# Designing a minibinder against a transposase InsH N-terminal domain-containing protein

The target is a transposase InsH N-terminal domain-containing protein from Candidatus Kuenenbacteria.

Target sequence: MQHPTDKTSKMLLTTEAELFDKLIDKNDPFRKLEKIIDFDELSEPLRECYSDIGSDGIDVAKGFKALLVQFWEDYSDREMEKALRYNIAIRWFAGFSLTEDTPDHSYFGKLRRRIGPSKLADIFNRVNAILKQYGLFGID

Starting binder sequence: GTRAALVREPRYAEGRGILDFLDELLPEADEDDAILSIDPSDPEFRAEVRERVVEWLAANGFDPDDEELVDLLTEYLLAVMEERKRRRRAA

Computed backbone of the complex, before any changes:
Amino acid sequence: MQHPTDKTSKMLLTTEAELFDKLIDKNDPFRKLEKIIDFDELSEPLRECYSDIGSDGIDVAKGFKALLVQFWEDYSDREMEKALRYNIAIRWFAGFSLTEDTPDHSYFGKLRRRIGPSKLADIFNRVNAILKQYGLFGID
Amino acid sequence: GTRAALVREPRYAEGRGILDFLDELLPEADEDDAILSIDPSDPEFRAEVRERVVEWLAANGFDPDDEELVDLLTEYLLAVMEERKRRRRAA
């Protein structure tokens, strides 16, 4: 017999997916990125080097995607905090649920230090190379 | 082609995020029994939440006449409240 919590969690996940479909334009740039880049594959080296629980108990894959957004938008740590809190498309892209608490600005510096500049540069370079192949960054 | 083409029209408004809205429906005061005092199954409370959802959608640039969206968001927020109430009781 399944626990009532398991049923409720599944219902929330299904309803939330439908909400994100309604709240985020289907042509939103972050949806296009998800179709082009296998972020699970790109995050695997980080998961191998770190536990599934990153700084402040946040999955390192979520944190990594947030750092990508921060880099692409040239957000400060405080701007990135606000973007995760208020921007539904950014929240969805990074993997946070609609009503999940998101990290404060101090998280991003901690995560960058934990991953290290060399690993970050390598992964960001891989992402940028993929985007160049699809003509998404740089001169069209 | 610029970086701006990937993230256009970021949608955030100070104090109007969905977490702020949820807090407004479910005040978590320092006296913090508010979650225990509401009944998400109560038809009158559910109707109040729905009315507030219509207002929030309009204020945030979504279509408040999209009945499917209104119903989805209403049911989602009520389910989140029920789950938070259940967790508070278990703690």
């Amino acid at each position: 017999m399944q626990h009532p919590t398991d049923k409720t969690s599944k219902m929330l996940l299904t309803t939330e997916a439908e909400l994100f479909d309604k709240l985020i334009d289907k042509n939103d740039p972050f949806r296009k990125l998800e179709k082009i880049i296998d972020f699970d594959e790109l995050s695997e080296p980080l998961r191998e080097c770190y536990s599934d629980i990153g700084s402040d108990g946040i999955d390192v894959a979520k944190g990594f995607k947030a750092l990508l957004v921060q880099f692409w938008e040239d957000y400060s740590d405080r701007e990135m905090e606000k973007a995760l809190r208020y921007n539904i498309a950014i929240r969805w892209f990074a993997g946070f649920s609609l009503t999940e608490d998101t990290p404060d600005h101090s998280y991003f510096g901690k995560l960058r230090r934990r991953i290290g500049p060399s690993k970050l540069a390598d992964i960001f370079n891989r992402v940028n190379a993929i985007l160049k192949q699809y003509g998404l960054f740089g001169i069209d | 082609g610029t970086r701006a083409a990937l993230v256009r029209e970021p949608r955030y408004a100070e104090g109007r995020g969905i977490l702020d809205f949820l807090d407004e429906l479910l005040p978590e005061a320092d006296e913090d029994d508010a979650i225990l005092s509401i009944d998400p199954s109560d038809p009158e409370f559910r109707a109040e939440v729905r009315e507030r959802v219509v207002e929030w959608l309009a204020a945030n640039g979504f279509d408040p006449d999209d009945e499917e969206l209104v119903d989805l968001l209403t049911e989602y927020l009520l389910a989140v409240m029920e789950e938070r109430k259940r967790r508070r009781r278990a703690a």

All structures and outcomes here are computed rather than measured, so every statement about binding is a prediction drawn from a modeled interface.

## Round 1: L19M/L72I

The binder mutations L19M/L72I are predicted to be deleterious. In helix 1, methionine rests against target T99 just as leucine did. In helix 4, isoleucine keeps target L19 but trades E18 for K22. Its branch near the backbone may suit this helical site less well, although either mutation could be responsible. The starting design remains the baseline.

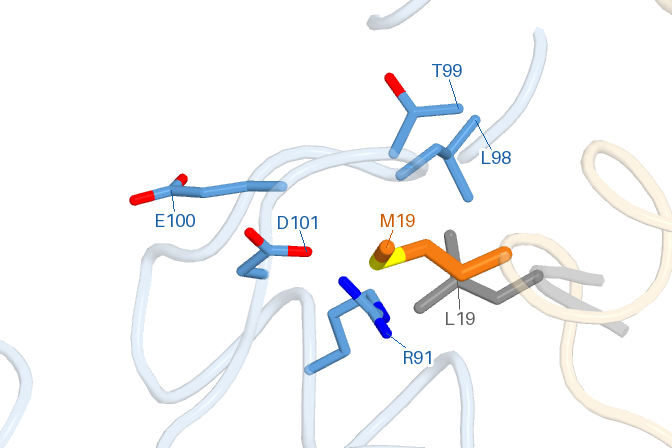
L19M near target L98, T99 and D101, with the old side chain gray, the new one orange and target residues blue. Only one of the repeated predictions is pictured each time, with dashes for its possible hydrogen bonds; a bond that most other predictions lack is treated as absent in the text.

## Round 2: L19E/L73F

L19E/L73F is predicted to be neutral. Glutamate leaves target T99 and forms a salt bridge with target R91, but lies near the like charge of target D101. Phenylalanine preserves the contact with target L19. Elsewhere, binder D20 loses its salt bridge to target R85, and binder Y76 and R84 lose hydrogen bonds to target T99. Gains and losses may cancel, and the baseline stands.

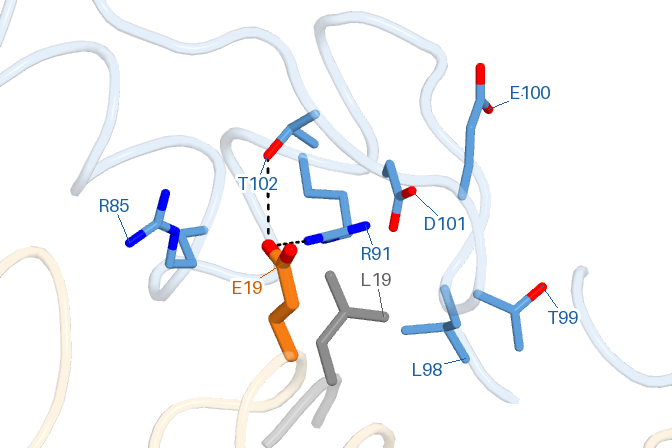
L19E beside target R85, R91, T99 and D101.

## Round 3: A5G/L19K

A5G/L19K is predicted to be beneficial. Lysine retains the contact with target T99 and adds a salt bridge to target D101, while its backbone hydrogen-bonds to that of target L98. Loop position 5 makes no lasting contact in either form. The likelier contributor is thus lysine, whose long stem and positive tip suit this partly acidic loop. Both mutations enter the baseline.

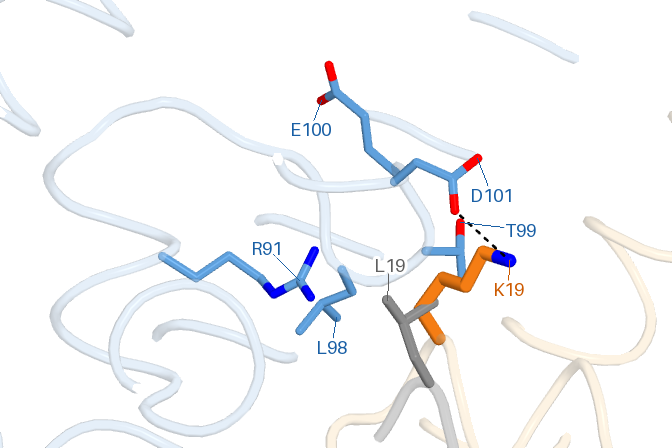
L19K with target L98, T99, E100 and D101.

## Round 4: E9S/L72A

The prediction for E9S/L72A is harmful. Serine gives loop position 9 a new hydrogen bond to target E73. However, binder L72 now spans target T15, E18 and L19, of which alanine reaches only L19, and binder D66 loses its salt bridge to target K22. The thinner packing plausibly outweighs the new bond. Neither mutation is kept.

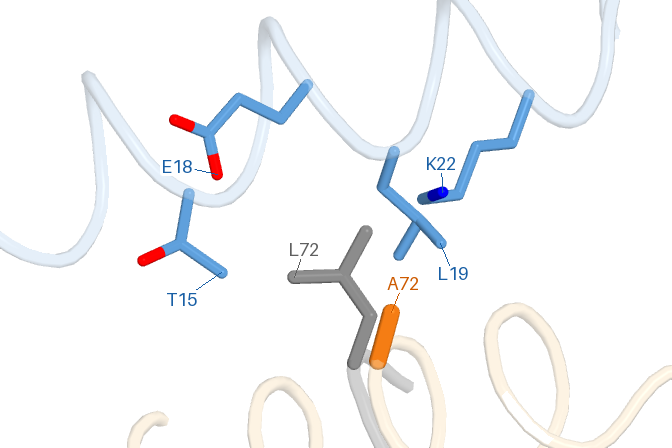
L72A opposite target T15, E18, L19 and K22.

## Round 5: R3G/Y12H/L22M/L69M

Together, R3G/Y12H/L22M/L69M are predicted to be damaging. The methionines reproduce the leucine contacts, position 22 with target T99 and position 69 with target K22 and L23. In the binder's opening loop, glycine gives up a marginal contact and histidine fails to hold target Y86 as tyrosine did. That lost aromatic contact is one possible cause among the four changes. The baseline is unchanged.

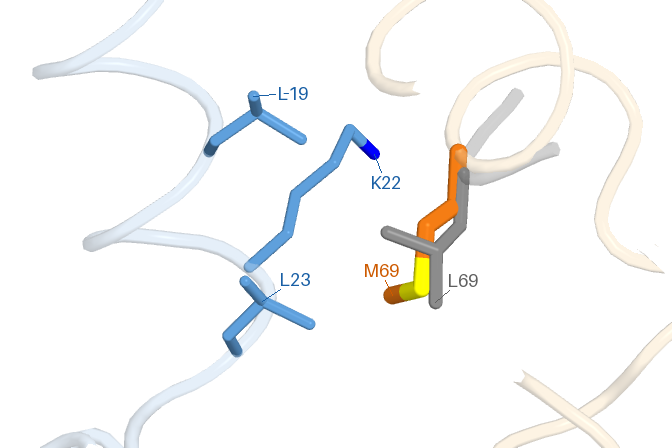
L69M next to target L19, K22 and L23.

## Round 6: G15R/F21L/R52A/E83R

G15R/F21L/R52A/E83R is predicted to be advantageous. Position 15 only grazes target Y86 before and after, and positions 21 and 52 have no persistent target contact. In helix 4, arginine at 83 keeps target L12 but releases T8. Binder L72 gains a contact with target K22 as binder D66 loses its salt bridge there. These small shifts do not explain the improvement. All four mutations are carried forward.

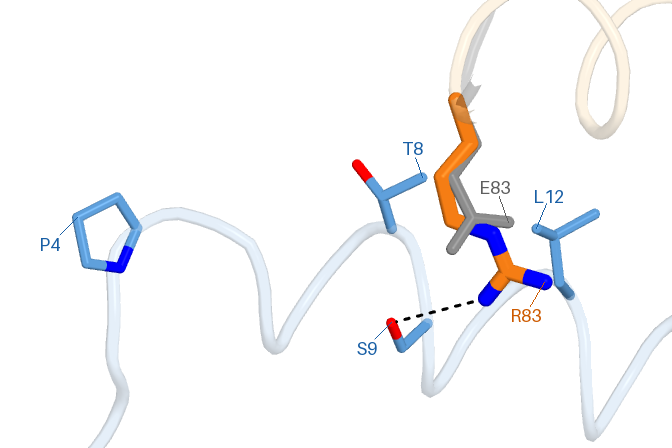
E83R near target T8, S9 and L12.

## Round 7: L57V/F62M

L57V/F62M is predicted to be harmful. The ring of binder F62, in a loop, touches both target L23 and I88, whereas methionine holds only L23. Valine in helix 3 loses a faint contact with target L23, which binder W56 now meets. A broad ring may cover this hydrophobic patch better than a flexible chain does. The baseline stays.

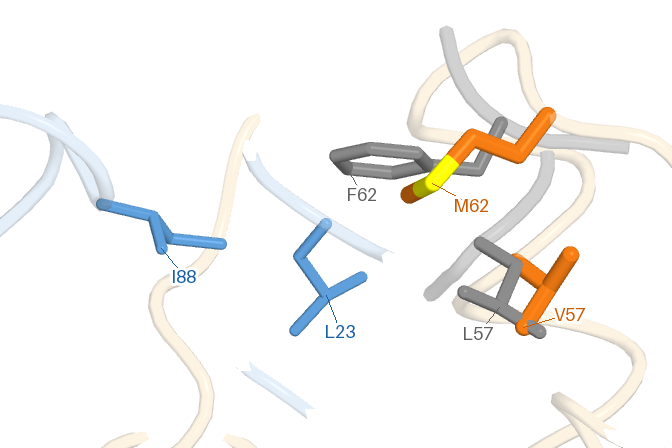
F62M and L57V with target L23 and I88.

## Round 8: R16F/K19L/D20E/Y76L

R16F/K19L/D20E/Y76L is predicted to be severely deleterious. The complex cannot be modeled reliably, so only the old contacts offer clues. Binder R16 merely brushes target Y86, while K19 and D20 pair with target D101 and R85, respectively. Binder Y76, in helix 4, lies among target L12, T15, E16, L19, L98 and T99, hydrogen-bonding to E16 and T99. Several supports are altered at once, and the variant is discarded.

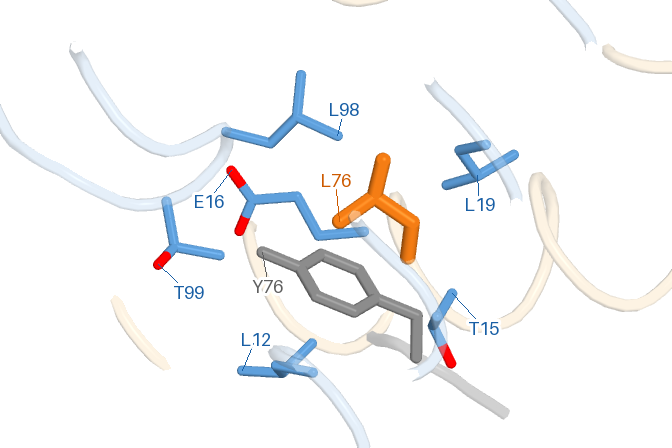
Y76L with target L12, T15, E16, L19, L98 and T99.

## Round 9: K19L/Y76L

K19L/Y76L is predicted to be highly damaging. Again no trustworthy binding arrangement emerges, so these two mutations suffice for the collapse. Leucine at 19 cannot form the salt bridge, but the starting design manages with it. Suspicion therefore falls mainly on position 76, where leucine lacks the reach and hydroxyl that let tyrosine join a target helix to the L98–T99 loop. The baseline is retained.

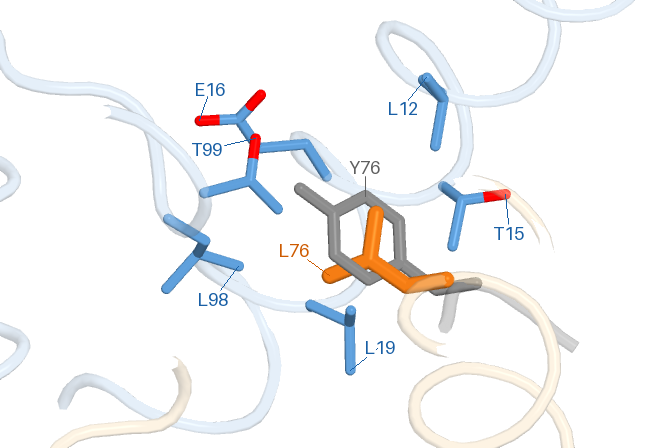
Y76L amid target L12, E16, L19, L98 and T99.

## Round 10: L22Y/R87S

L22Y/R87S is predicted to be tolerated. Tyrosine in helix 1 meets target T99 as leucine did, and serine in helix 4 sheds only a glancing contact with target S9. Binder K19 gains target E100, while binder Y76 loses its hold on target T99, hydrogen bond included. That bond appears dispensable here. With no net gain, the baseline stands.

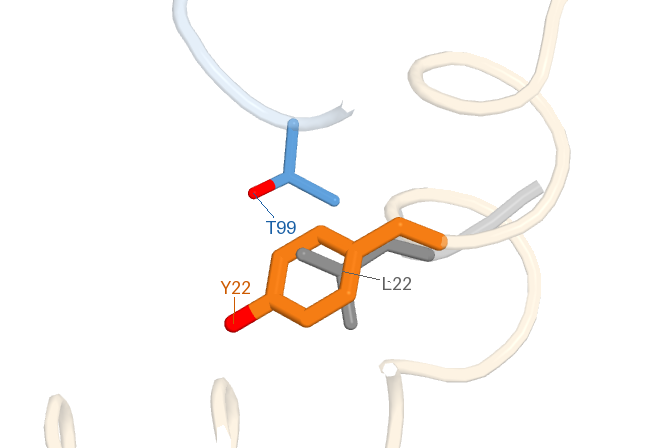
L22Y beside target T99.

## Round 11: G17S/A34G

The prediction for G17S/A34G is helpful. In the loop before helix 1, glycine only skims target R85 and Y86, whereas serine settles against Y86. Binder K19 also extends its contact to target E100. Position 34, in helix 2, makes no sustained contact either way. A closer fit around serine may explain the gain, though it is not tested alone. Both mutations join the baseline.

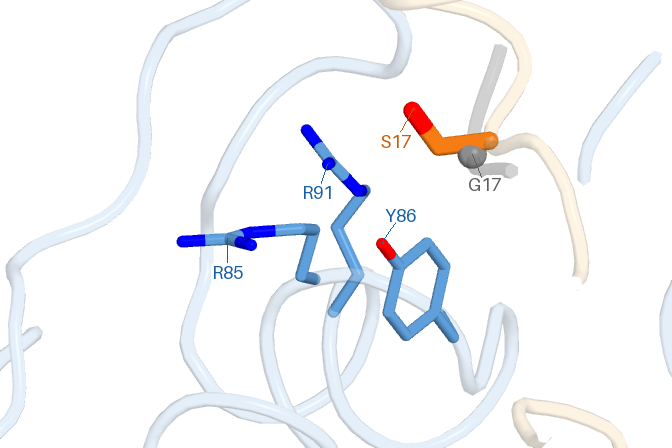
G17S near target R85, Y86 and R91.

## Round 12: R11Q/K19I/Y76F/A79M

R11Q/K19I/Y76F/A79M is predicted to be deleterious. Isoleucine keeps target T99 but loses the D101 salt bridge and the L98 backbone bond. Phenylalanine preserves all of tyrosine's packing without its hydrogen bonds to target E16 and T99. Glutamine drops a slight contact with target Y86, and methionine in helix 4 reaches beyond target L12 to M11 and T15. The added packing apparently cannot replace the polar interactions, and the variant is set aside.

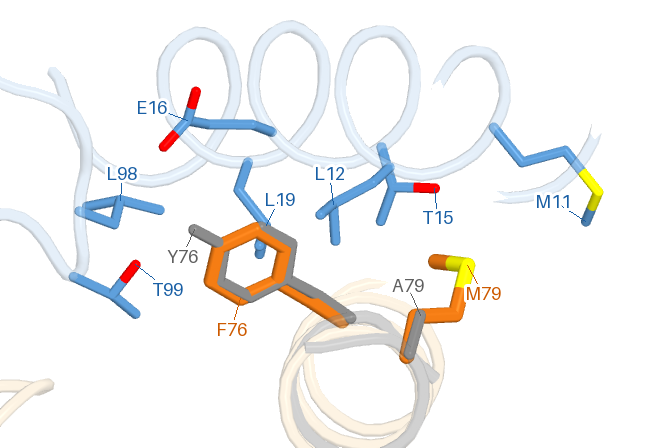
Y76F and A79M facing target M11, L12, T15, E16 and T99.

## Round 13: R8E/R83K

R8E/R83K is predicted to be harmless. Loop residue R8 scarcely reaches target E73, so reversing its charge removes little. Lysine at 83 lies against target L12 as arginine did, presumably using a similar hydrocarbon stem. Binder R15 gains a backbone hydrogen bond with target Y86, without evident benefit. The baseline does not change.

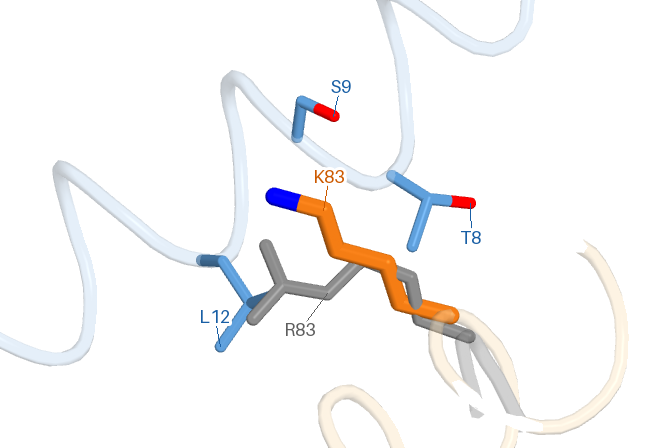
R83K with target T8, S9 and L12.

## Round 14: I18L/L77V

I18L/L77V is predicted to be damaging. Leucine in helix 1 keeps target L98 and adds T99, while valine in helix 4 loses a light touch on T99. The neighboring binder K19 loses its backbone bond to target L98 and its contact with E100. Even these conservative changes seem to disturb how helix 1 sits on the target loop. Neither is adopted.

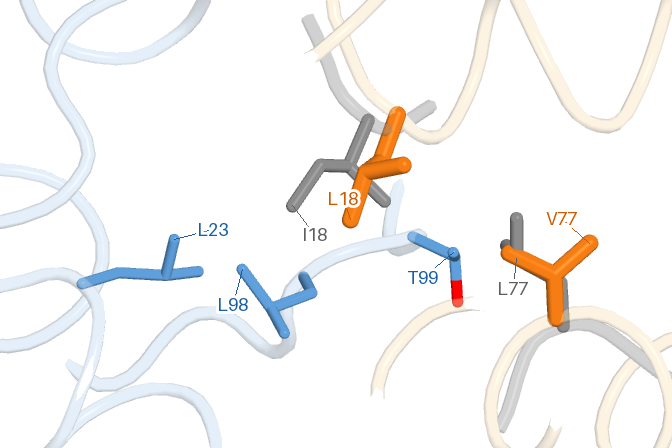
I18L and L77V near target L23, L98 and T99.

## Round 15: R3H/L72W

For R3H/L72W, the predicted effect is harmful. Binder R3 now forms a backbone hydrogen bond with target W72 and rests against target E73, and histidine does neither. Tryptophan at 72 keeps target E18 and L19 but exchanges T15 for K22. Smaller, β-branched and larger replacements for binder L72 have all fared worse, suggesting a preference for leucine's shape, though each came with another mutation. The baseline holds.

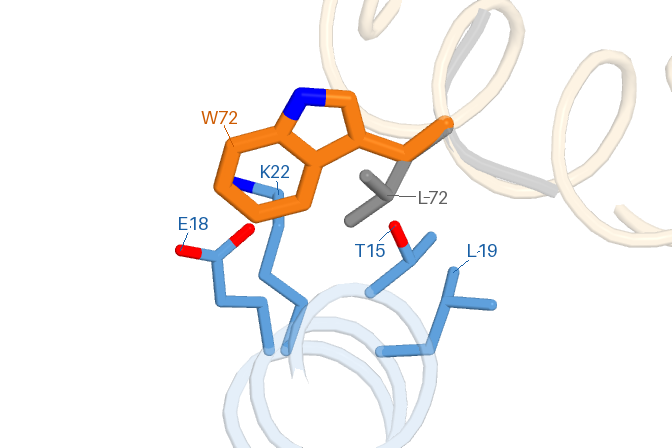
L72W against target T15, E18, L19 and K22.

## Round 16: R3E/Y76W

R3E/Y76W is predicted to be deleterious. Glutamate loses the contacts with target W72 and E73. Tryptophan retains most of tyrosine's packing, but replaces the hydrogen bonds to target E16 and T99 with one to the backbone of target L12. The binder shifts on the target, and its A79 leaves target L12, so the larger ring may fit poorly. The baseline is kept.

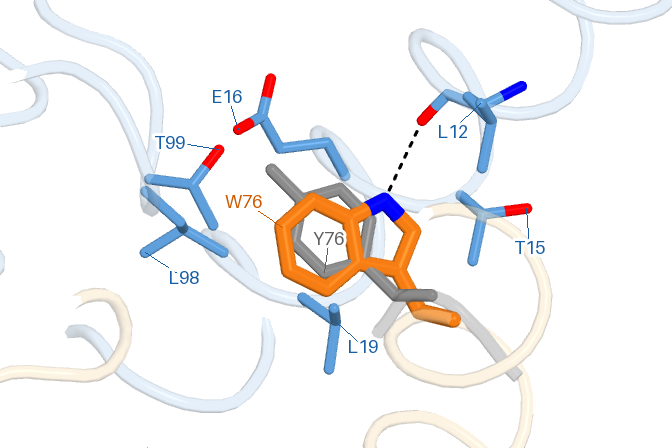
Y76W among target L12, T15, E16, L19, L98 and T99.

## Round 17: R3Q/G5A

R3Q/G5A is predicted to be neutral. Glutamine also loses target W72 and E73, position 5 remains without a stable contact, and the binder's placement shifts. The contacts of binder R3 thus seem expendable, which points toward the accompanying mutations in rounds 5, 15 and 16. The baseline stays as it is.

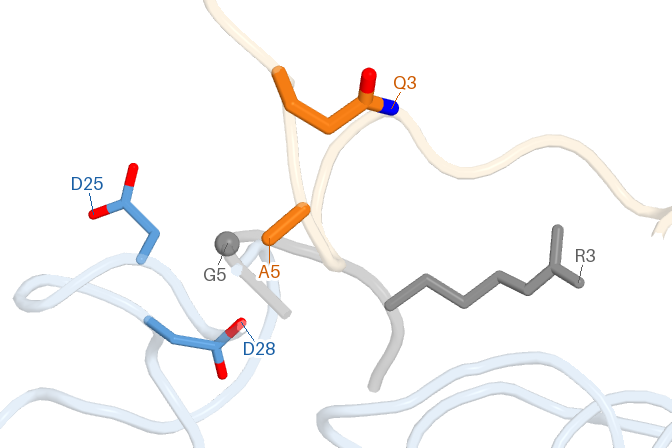
R3Q and G5A near target D25 and D28, with the old binder laid onto the new pose.

## Round 18: Y12M/Y76R

Y12M/Y76R is predicted to be strongly damaging. Methionine abandons target K82 and Y86. Arginine forms a salt bridge with target E16 and a hydrogen bond to the backbone of target L12, but loses target T15, L98 and T99. Binder K19 also loses its backbone bond to target L98. Charge pairing appears a poor substitute for broad aromatic packing, though the two tyrosine losses cannot be separated. Neither mutation is carried forward.

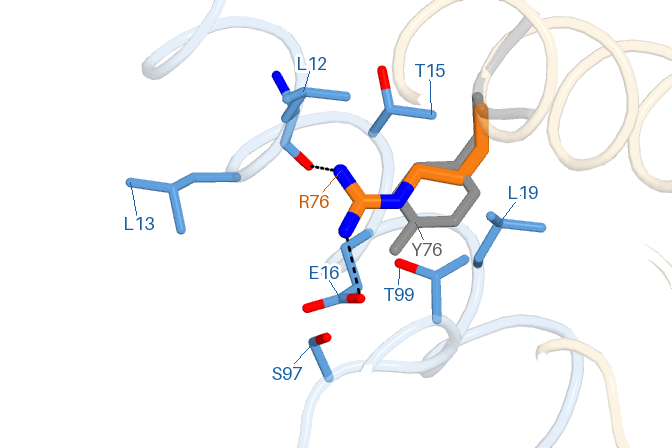
Y76R with target L12, T15, E16, L19 and T99.

## The final design

The best design is the baseline from round 11, which carries A5G/G15R/G17S/L19K/F21L/A34G/R52A/E83R. It is predicted to bind far better than the starting design, and its interface is modeled with confidence.

Final binder sequence: GTRAGLVREPRYAERRSIKDLLDELLPEADEDDGILSIDPSDPEFRAEVREAVVEWLAANGFDPDDEELVDLLTEYLLAVMERRKRRRRAA

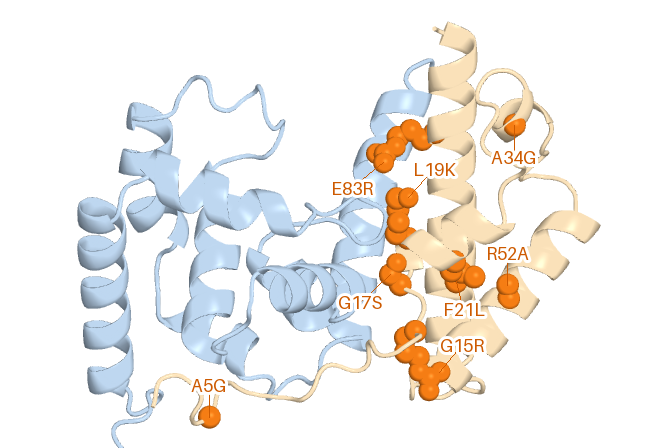
The final complex, with the target pale blue, the binder pale orange and side chains that differ from the start as orange spheres.

## What the target wants

The predictions favor tyrosine at binder position 76, with its ring between the target's L12–L19 helix and L98–T99 loop and its hydroxyl near target E16. Every variant replacing it fares worse, and those with non-aromatic replacements far worse. They also favor lysine at binder 19, lying along target T99 and pairing with D101, with isoleucine beside it at 18.

Around these residues, the models prefer leucine at binder 72 against target T15, E18 and L19, phenylalanine at 62 across target L23 and I88, and tyrosine at 12 and serine at 17 against target Y86. Binder positions 3, 8, 22, 73 and 87 accept at least one alternative, and 83 takes arginine or lysine.

The changes to avoid are removing the aromatic rings at binder 12, 62 and 76, reshaping leucine 72, and trading lysine 19 for a purely hydrophobic side chain. Since every round combines mutations, these preferences remain inferences from predicted structures.